# Reviewing a nanobody against a NIPSNAP domain-containing protein

An arginine stands out from a strand of this gammaproteobacterial NIPSNAP domain-containing protein, placing a positive charge in a site that also spans a strand edge, a helical surface and a loop.

Target sequence: MATYHLRRYFLASDDATIAYLDIWHAHVASLAALNIATEGFFTVAERPREIVALLRFAEGANPEQAICDYMASPGFTQDMVGFDMTQIKHVEVQTLSPSVGSPLT

Starting nanobody (VHH): EVQLLESGGGEVQPGGSLRLSCAASGFTLSDHSTSWYRQAPGKQREWVSHISKDGSTRYAESVKGRFTISRDNAKNTLYLQMSSLRAEDTAVYYCARLYFSSRIEKMVWGQGTLVTVKP

Numbering runs sequentially along each chain and follows no antibody scheme. Every structure and binding outcome here is predicted, and none is measured.

In the starting model, the binder's CDR3 pairs with the target strand at Val91 and Val93 and reaches target Arg7. CDR2 meets the helical surface around target Ala72, while the framework covers target Thr77 and Gly82 through Thr86. Each step makes several swaps in the binder and is compared with the working design, the best one so far.

## Step 1

The swaps are p.Arg58Thr and p.Glu105Tyr. In CDR2, Arg58 hydrogen-bonds to target Ala72 and Thr77; in CDR3, Glu105 forms a salt bridge with target Arg7 and pairs backbones with target Val91.

The pair is predicted to diminish binding sharply and is dropped. No reliable complex emerges, plausibly because threonine lacks arginine's reach and tyrosine lacks glutamate's charge.

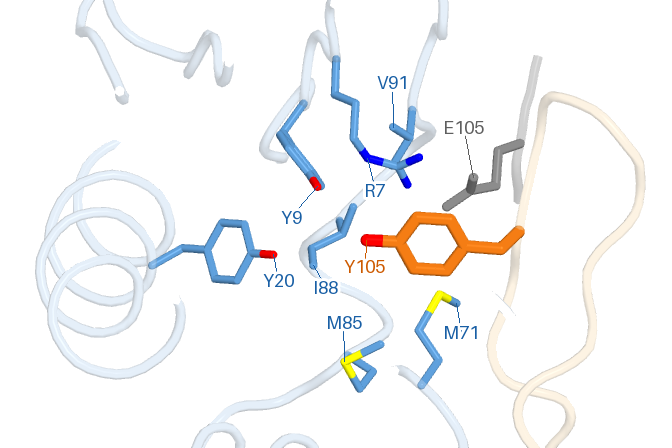
The swap p.Glu105Tyr, with the old side chain gray, the new one orange and target residues, including Arg7 and Val91, blue. Each close-up shows one of several predicted models, with close polar atoms joined by dashes; the text follows the consensus of the predictions, so the two can differ.

## Step 2

This step combines p.Thr34Met, p.Arg103Gly and p.Glu105Gln. CDR1's Thr34 has no lasting target contact, CDR3's Arg103 pairs backbones with target Val93, and binder Glu105 bridges to target Arg7.

The variant is predicted to bind worse and is set aside. Backbone pairing survives and Met34 stays uninvolved, but Gln105 offers target Arg7 only a neutral hydrogen bond. Lost charge or glycine's flexibility could be responsible.

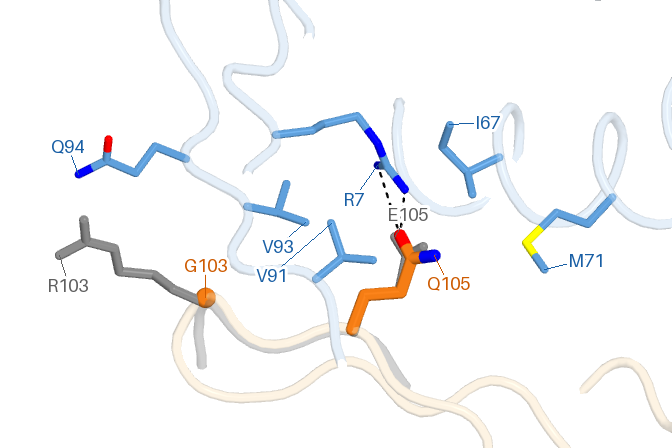
The swaps p.Glu105Gln and p.Arg103Gly with target Arg7, Val91 and Val93.

## Step 3

In CDR3, p.Phe100Trp changes a ring resting on target Glu64 and Cys68, and p.Lys106Ser shortens a side chain lying against target His90.

They are expected to reduce affinity and are not kept. Trp100 meets target His5 and hydrogen-bonds to target Glu64, while Ser106 still touches target His90. However, binder Gln44, Arg45 and Lys53 lose contacts, suggesting that the larger ring may shift the whole nanobody.

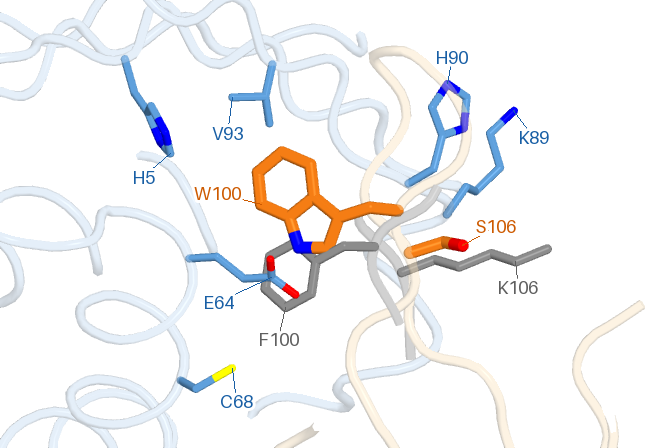
The swaps p.Phe100Trp and p.Lys106Ser with target His5, Glu64, Cys68 and His90.

## Step 4

CDR3 takes p.Leu98Phe, p.Ile104Thr and p.Lys106Asn. The leucine sits against target Cys68 and Met71, the isoleucine against target His90 and Glu92, and the lysine against that same histidine.

This variant comes out far behind in the prediction and is dropped. With no dependable binding geometry the cause is uncertain, though both side chains beside target His90 lose nonpolar surface.

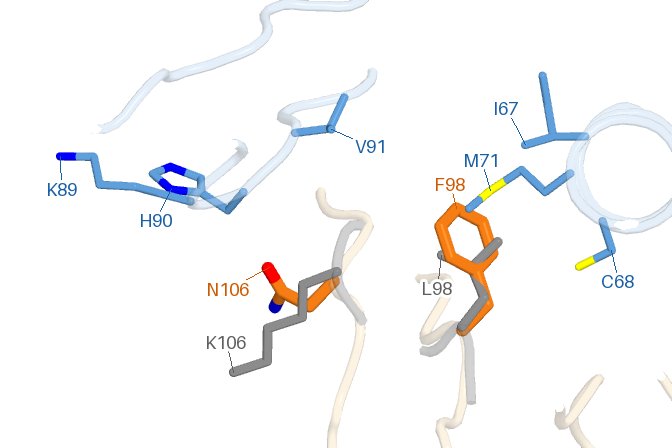
The swaps p.Leu98Phe and p.Lys106Asn with target Cys68, Met71 and His90.

## Step 5

Here the swaps are p.Arg58Ile, p.Phe100Tyr and p.Ile104Asn. On the target, the arginine contacts Ala72 through Pro74 plus Thr77, the phenylalanine Glu64 and Cys68, and the isoleucine His90 and Glu92.

The set is predicted to bind far worse, so the working design stands. The binder finds no convincing placement, perhaps because helix and strand contacts are disturbed together.

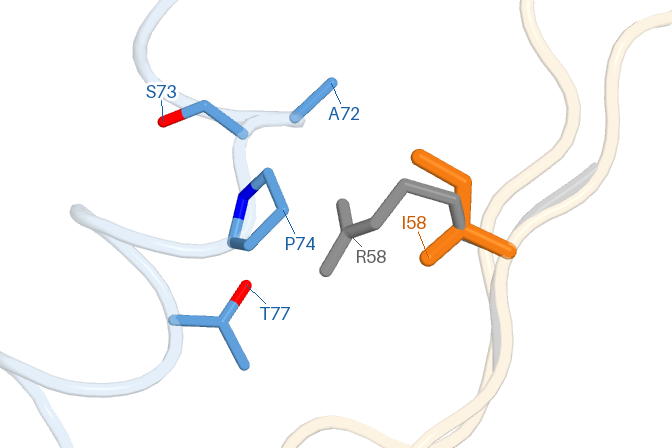
The swap p.Arg58Ile, overlaid on the earlier pose, with target Ala72, Pro74 and Thr77.

## Step 6

The step brings p.Lys53His, p.Ile104Gln and p.Glu105Thr. CDR2's Lys53 hydrogen-bonds to target Gln65, while binder Ile104 and Glu105 engage the target's strand edge and Arg7.

A large reduction in affinity is expected, and the swaps are discarded. The new contacts cannot be trusted, but a short, neutral threonine cannot replace the salt bridge, which may contribute.

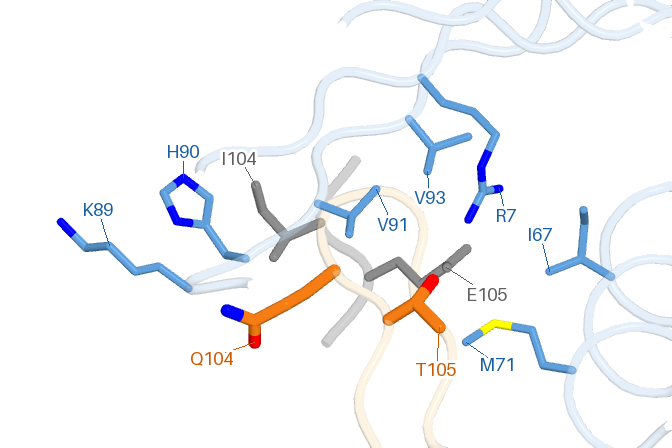
The swaps p.Glu105Thr and p.Ile104Gln with target Arg7, His90 and Val91.

## Step 7

The swaps p.His50Phe and p.Phe100His exchange ring types. CDR2's His50 leans on target Ala72, and binder Phe100 on target Glu64 and Cys68.

The exchange is predicted to diminish binding greatly and is not adopted. No credible complex results. Possibly position 50 needs its polar ring, or position 100 its nonpolar character.

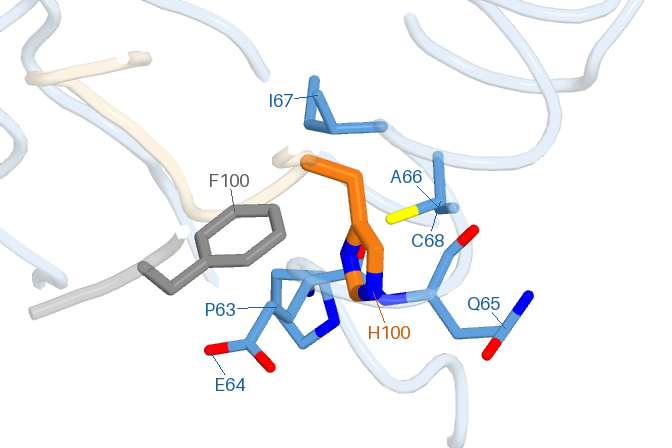
The swap p.Phe100His, overlaid on the earlier pose, with target Glu64, Ile67 and Cys68.

## Step 8

Next come p.Ser52Val and p.Phe100Ile. CDR2's Ser52 has no consistent target contact, while binder Phe100 covers target Glu64 and Cys68.

The pair is predicted to boost binding and enters the working design. Ile100 keeps the ring's partners and adds target Ile67, while Val52 grazes target Ala72. Binder His50 and Ser102 gain hydrogen bonds to target Ala72 and Glu64, respectively. Isoleucine may seat more closely against the helix, although valine's share cannot be separated.

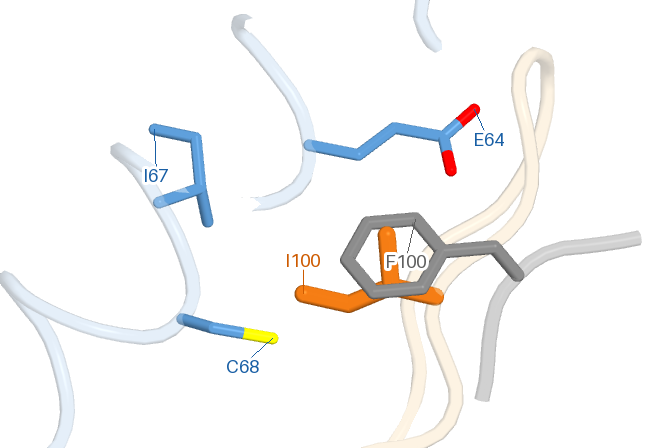
The swap p.Phe100Ile with target Glu64, Ile67 and Cys68.

## Step 9

This step makes p.Ser33Gly, p.Leu98Ser and p.Arg103Ser. CDR1's Ser33 brushes target Ala72, binder Leu98 contacts target Met71, and binder Arg103 pairs backbones with target Val93.

The variant falls far behind in the prediction and is dropped. Its placement is unresolved; removing the hydrophobic cover from target Met71 is one plausible cost.

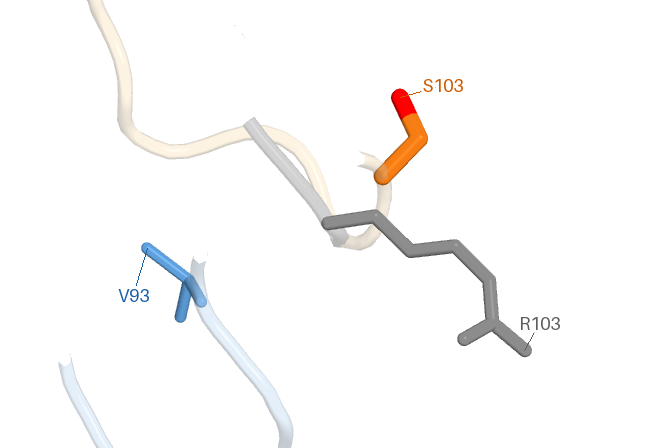
The swap p.Arg103Ser with target Val93.

## Step 10

Neighbouring CDR3 residues change through p.Arg103Thr and p.Ile104Tyr. The arginine's backbone bonds to target Val93, and the isoleucine now only skims target His90 and Val91.

Together they are expected to enhance affinity, and both are carried forward. Thr103 preserves the backbone bond, and Tyr104 settles against target His90. The ring may cover histidine more fully, while β-branched threonine may favor the extended shape that strand pairing needs.

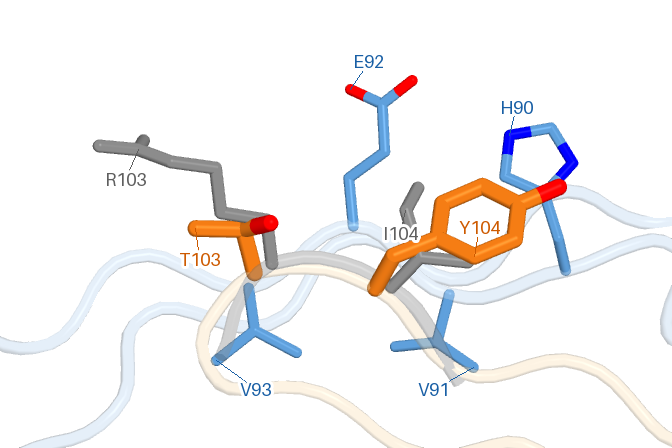
The swaps p.Arg103Thr and p.Ile104Tyr with target His90 through Val93.

## Step 11

The swaps are p.Lys53Gln, p.Arg58Met and p.Tyr99Arg. Binder Lys53 now lightly touches target Gln65, binder Arg58 rests on target Pro74, and CDR3's Tyr99 has no persistent target contact.

This combination is predicted to bind much worse and is rejected. It yields no trustworthy complex, and the modest contacts at stake do not explain so large a loss.

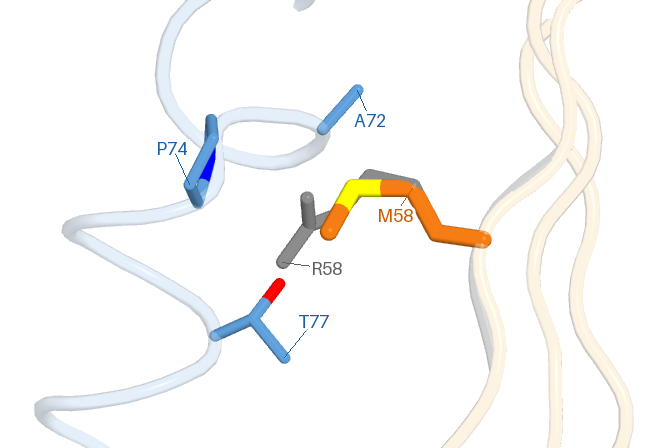
The swap p.Arg58Met, overlaid on the earlier pose, with target Ala72, Pro74 and Thr77.

## Step 12

Here p.Leu29Ile joins p.Thr103Gly and p.Lys106Arg. CDR1's Leu29 makes no stable target contact, binder Thr103 pairs with target Val93, and binder Lys106 lies along target His90.

The swaps are predicted to diminish binding and are left out. Those contacts persist, but binder Ile100 loses target Ile67 and Cys68, and binder Ser102 loses its bond to target Glu64. Glycine may loosen this stretch of CDR3.

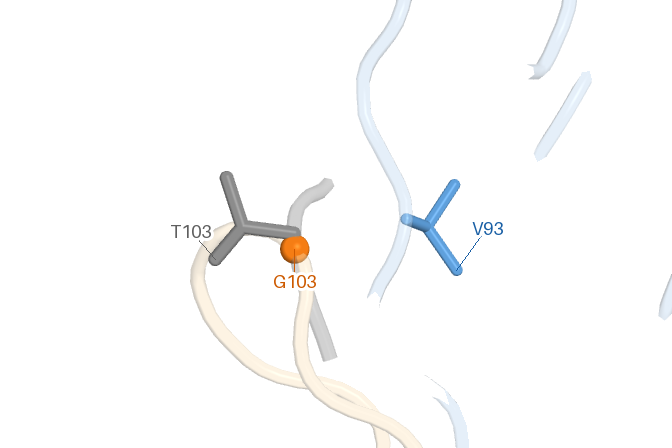
The swap p.Thr103Gly with target Val93.

## Step 13

CDR3 receives p.Leu98Phe, p.Ile100Leu and p.Glu105Ser. On the target, the outgoing leucine touches Met71, the isoleucine Glu64, Ile67 and Cys68, and the glutamate Arg7, Val91 and Val93.

Greatly reduced affinity is expected, and the working design is unchanged. No reliable pose appears. The missing carboxylate is a likely contributor, though altered helix packing could matter too.

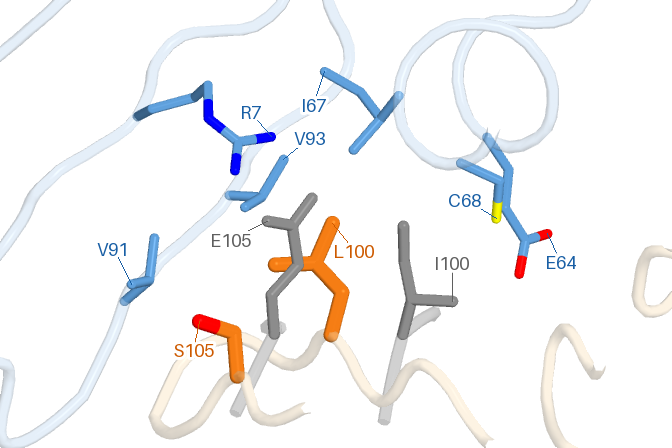
The swaps p.Glu105Ser and p.Ile100Leu with target Arg7, Glu64, Ile67 and Val91.

## Step 14

This step applies p.Arg58Lys, p.Ile100Val and p.Glu105Tyr. The old residues meet, respectively, target Pro74, the target helix around Ile67, and target Arg7.

The prediction puts the variant far behind, and it is discarded. Its docking is uncertain. Since the other swaps are conservative, suspicion falls mainly on the tyrosine, which also features in step 1.

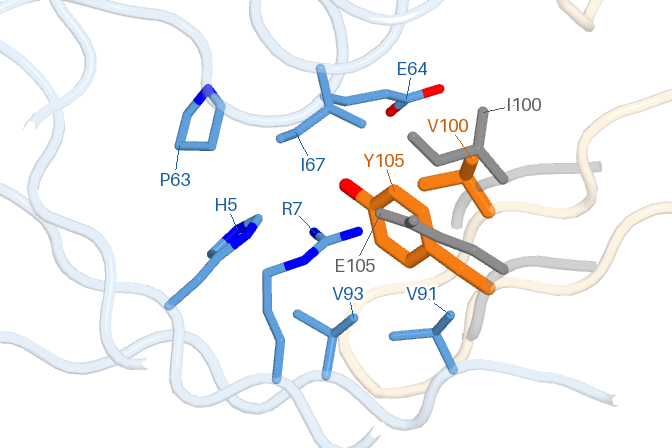
The swaps p.Glu105Tyr and p.Ile100Val with target Arg7, Glu64, Ile67 and Val91.

## Step 15

The pair p.Val52Leu and p.Tyr104His replaces a valine that grazes target Ala72 and a tyrosine set against target His90.

It is predicted to bind far worse and is not kept. Leu52 remains marginal, and His104 only skims target His90 through Val93. Although binder Arg58 regains its hydrogen bond to target Ala72, weaker packing by the smaller ring probably outweighs that.

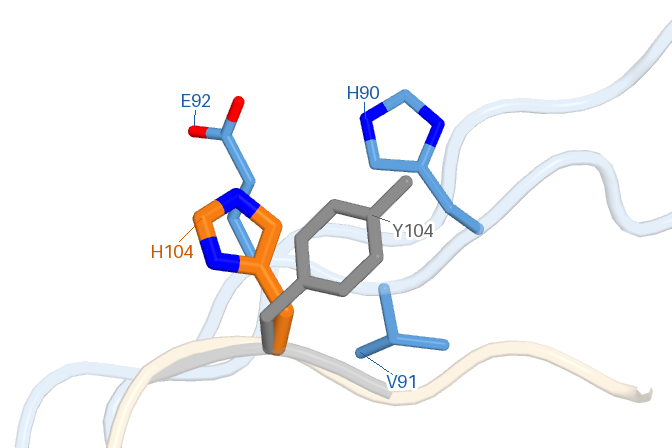
The swap p.Tyr104His with target His90, Val91 and Glu92.

## Step 16

The swaps p.Arg58Trp, p.Tyr104His and p.Glu105Leu change the partners of target Pro74, His90 and Arg7, respectively.

They are expected to reduce affinity steeply and are dropped. The model cannot place this binder with confidence, plausibly because the salt bridge and the tyrosine packing disappear together.

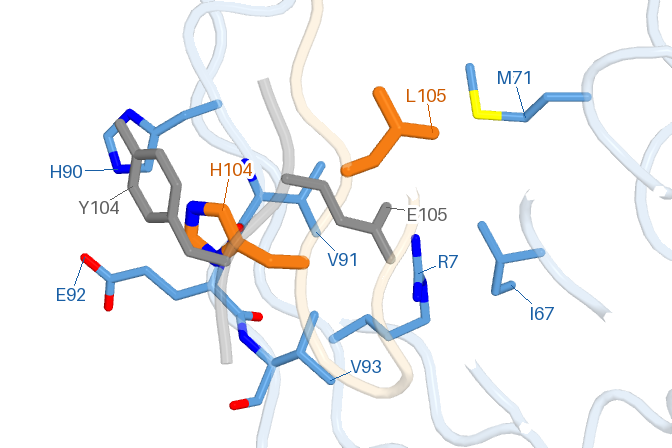
The swaps p.Glu105Leu and p.Tyr104His, overlaid on the earlier pose, with target Arg7, His90 and Val91.

## Step 17

This step combines p.Ser33Asn, p.Leu98Tyr and p.Thr103Val. The serine brushes target Ala72, the leucine contacts target Met71, and the threonine pairs backbones with target Val93.

The variant comes out ahead in the prediction and becomes the working design. Asn33 hydrogen-bonds to the backbone of target Cys68, Tyr98 lies against target Met71, and Val103 keeps the strand pairing, though binder Ile100 loses target Ile67. The new bond, an aromatic ring beside sulfur and valine's strand preference could each help.

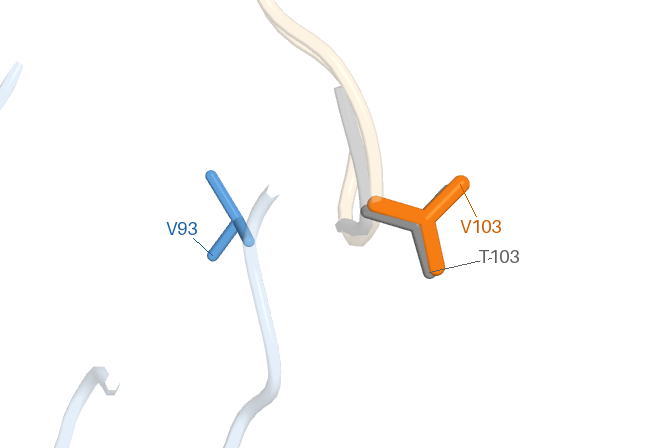
The swap p.Thr103Val with target Val93.

## Step 18

CDR3 takes p.Tyr98Leu, p.Ser101Asp and p.Lys106Arg. The tyrosine covers target Met71, the serine just reaches target Glu64, and the lysine flanks target His90.

The set is predicted to diminish binding severely and is not retained. No dependable complex forms. Leucine is tolerated in earlier designs, so repulsion between the new aspartate and target Glu64, or the bulkier arginine, may matter more.

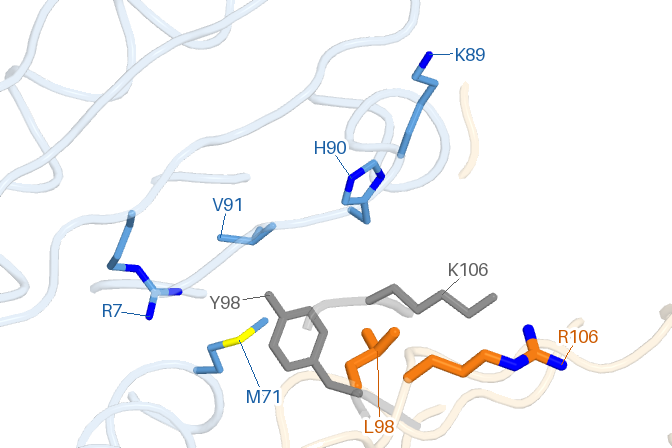
The swaps p.Lys106Arg and p.Tyr98Leu, overlaid on the earlier pose, with target Met71 and His90.

## The resulting design

The best design is that of step 17, predicted to bind far better than the start, with a confidently modelled interface. Its net swaps are p.Ser33Asn, p.Ser52Val, p.Leu98Tyr, p.Phe100Ile, p.Arg103Val and p.Ile104Tyr.

Final sequence: EVQLLESGGGEVQPGGSLRLSCAASGFTLSDHNTSWYRQAPGKQREWVSHIVKDGSTRYAESVKGRFTISRDNAKNTLYLQMSSLRAEDTAVYYCARYYISSVYEKMVWGQGTLVTVKP

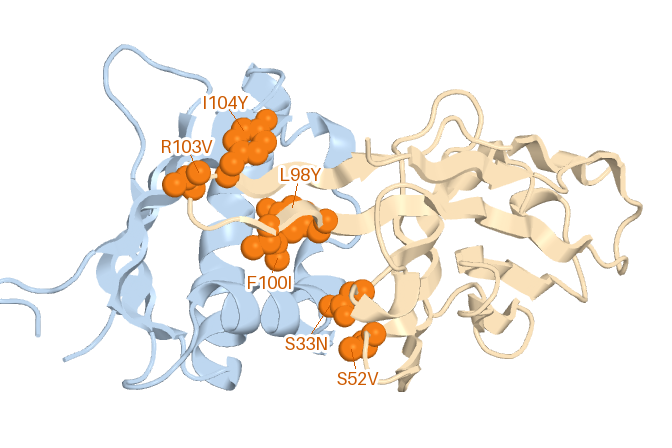
The whole final complex, with the target pale blue, the binder pale orange and side chains that differ from the start as orange spheres.

## What this target wants

No swap is tested alone, so these preferences are inferences. The predictions favor a CDR3 that pairs with target Val91 and Val93 and presents Glu105 to target Arg7. Every variant lacking that glutamate falls behind. Nearby, they favor β-branched valine or threonine at binder position 103, with Tyr104 and Lys106 against target His90.

On the helical surface, they favor binder Ile100 against target Glu64 and Cys68, Tyr98 over target Met71, and Asn33 and His50 hydrogen-bonding to the target backbone. Binder Val52, Lys53 and Arg58 appear worth keeping. Framework Trp47 covers target Thr77, and framework Tyr37 and Trp109 cover target Met85, although no step tests them.

The predictions argue against a neutral residue at binder position 105, glycine at 103, smaller polar residues at 104 and rings at 100. More tentatively, they disfavor serine at 98 and an added acid beside target Glu64.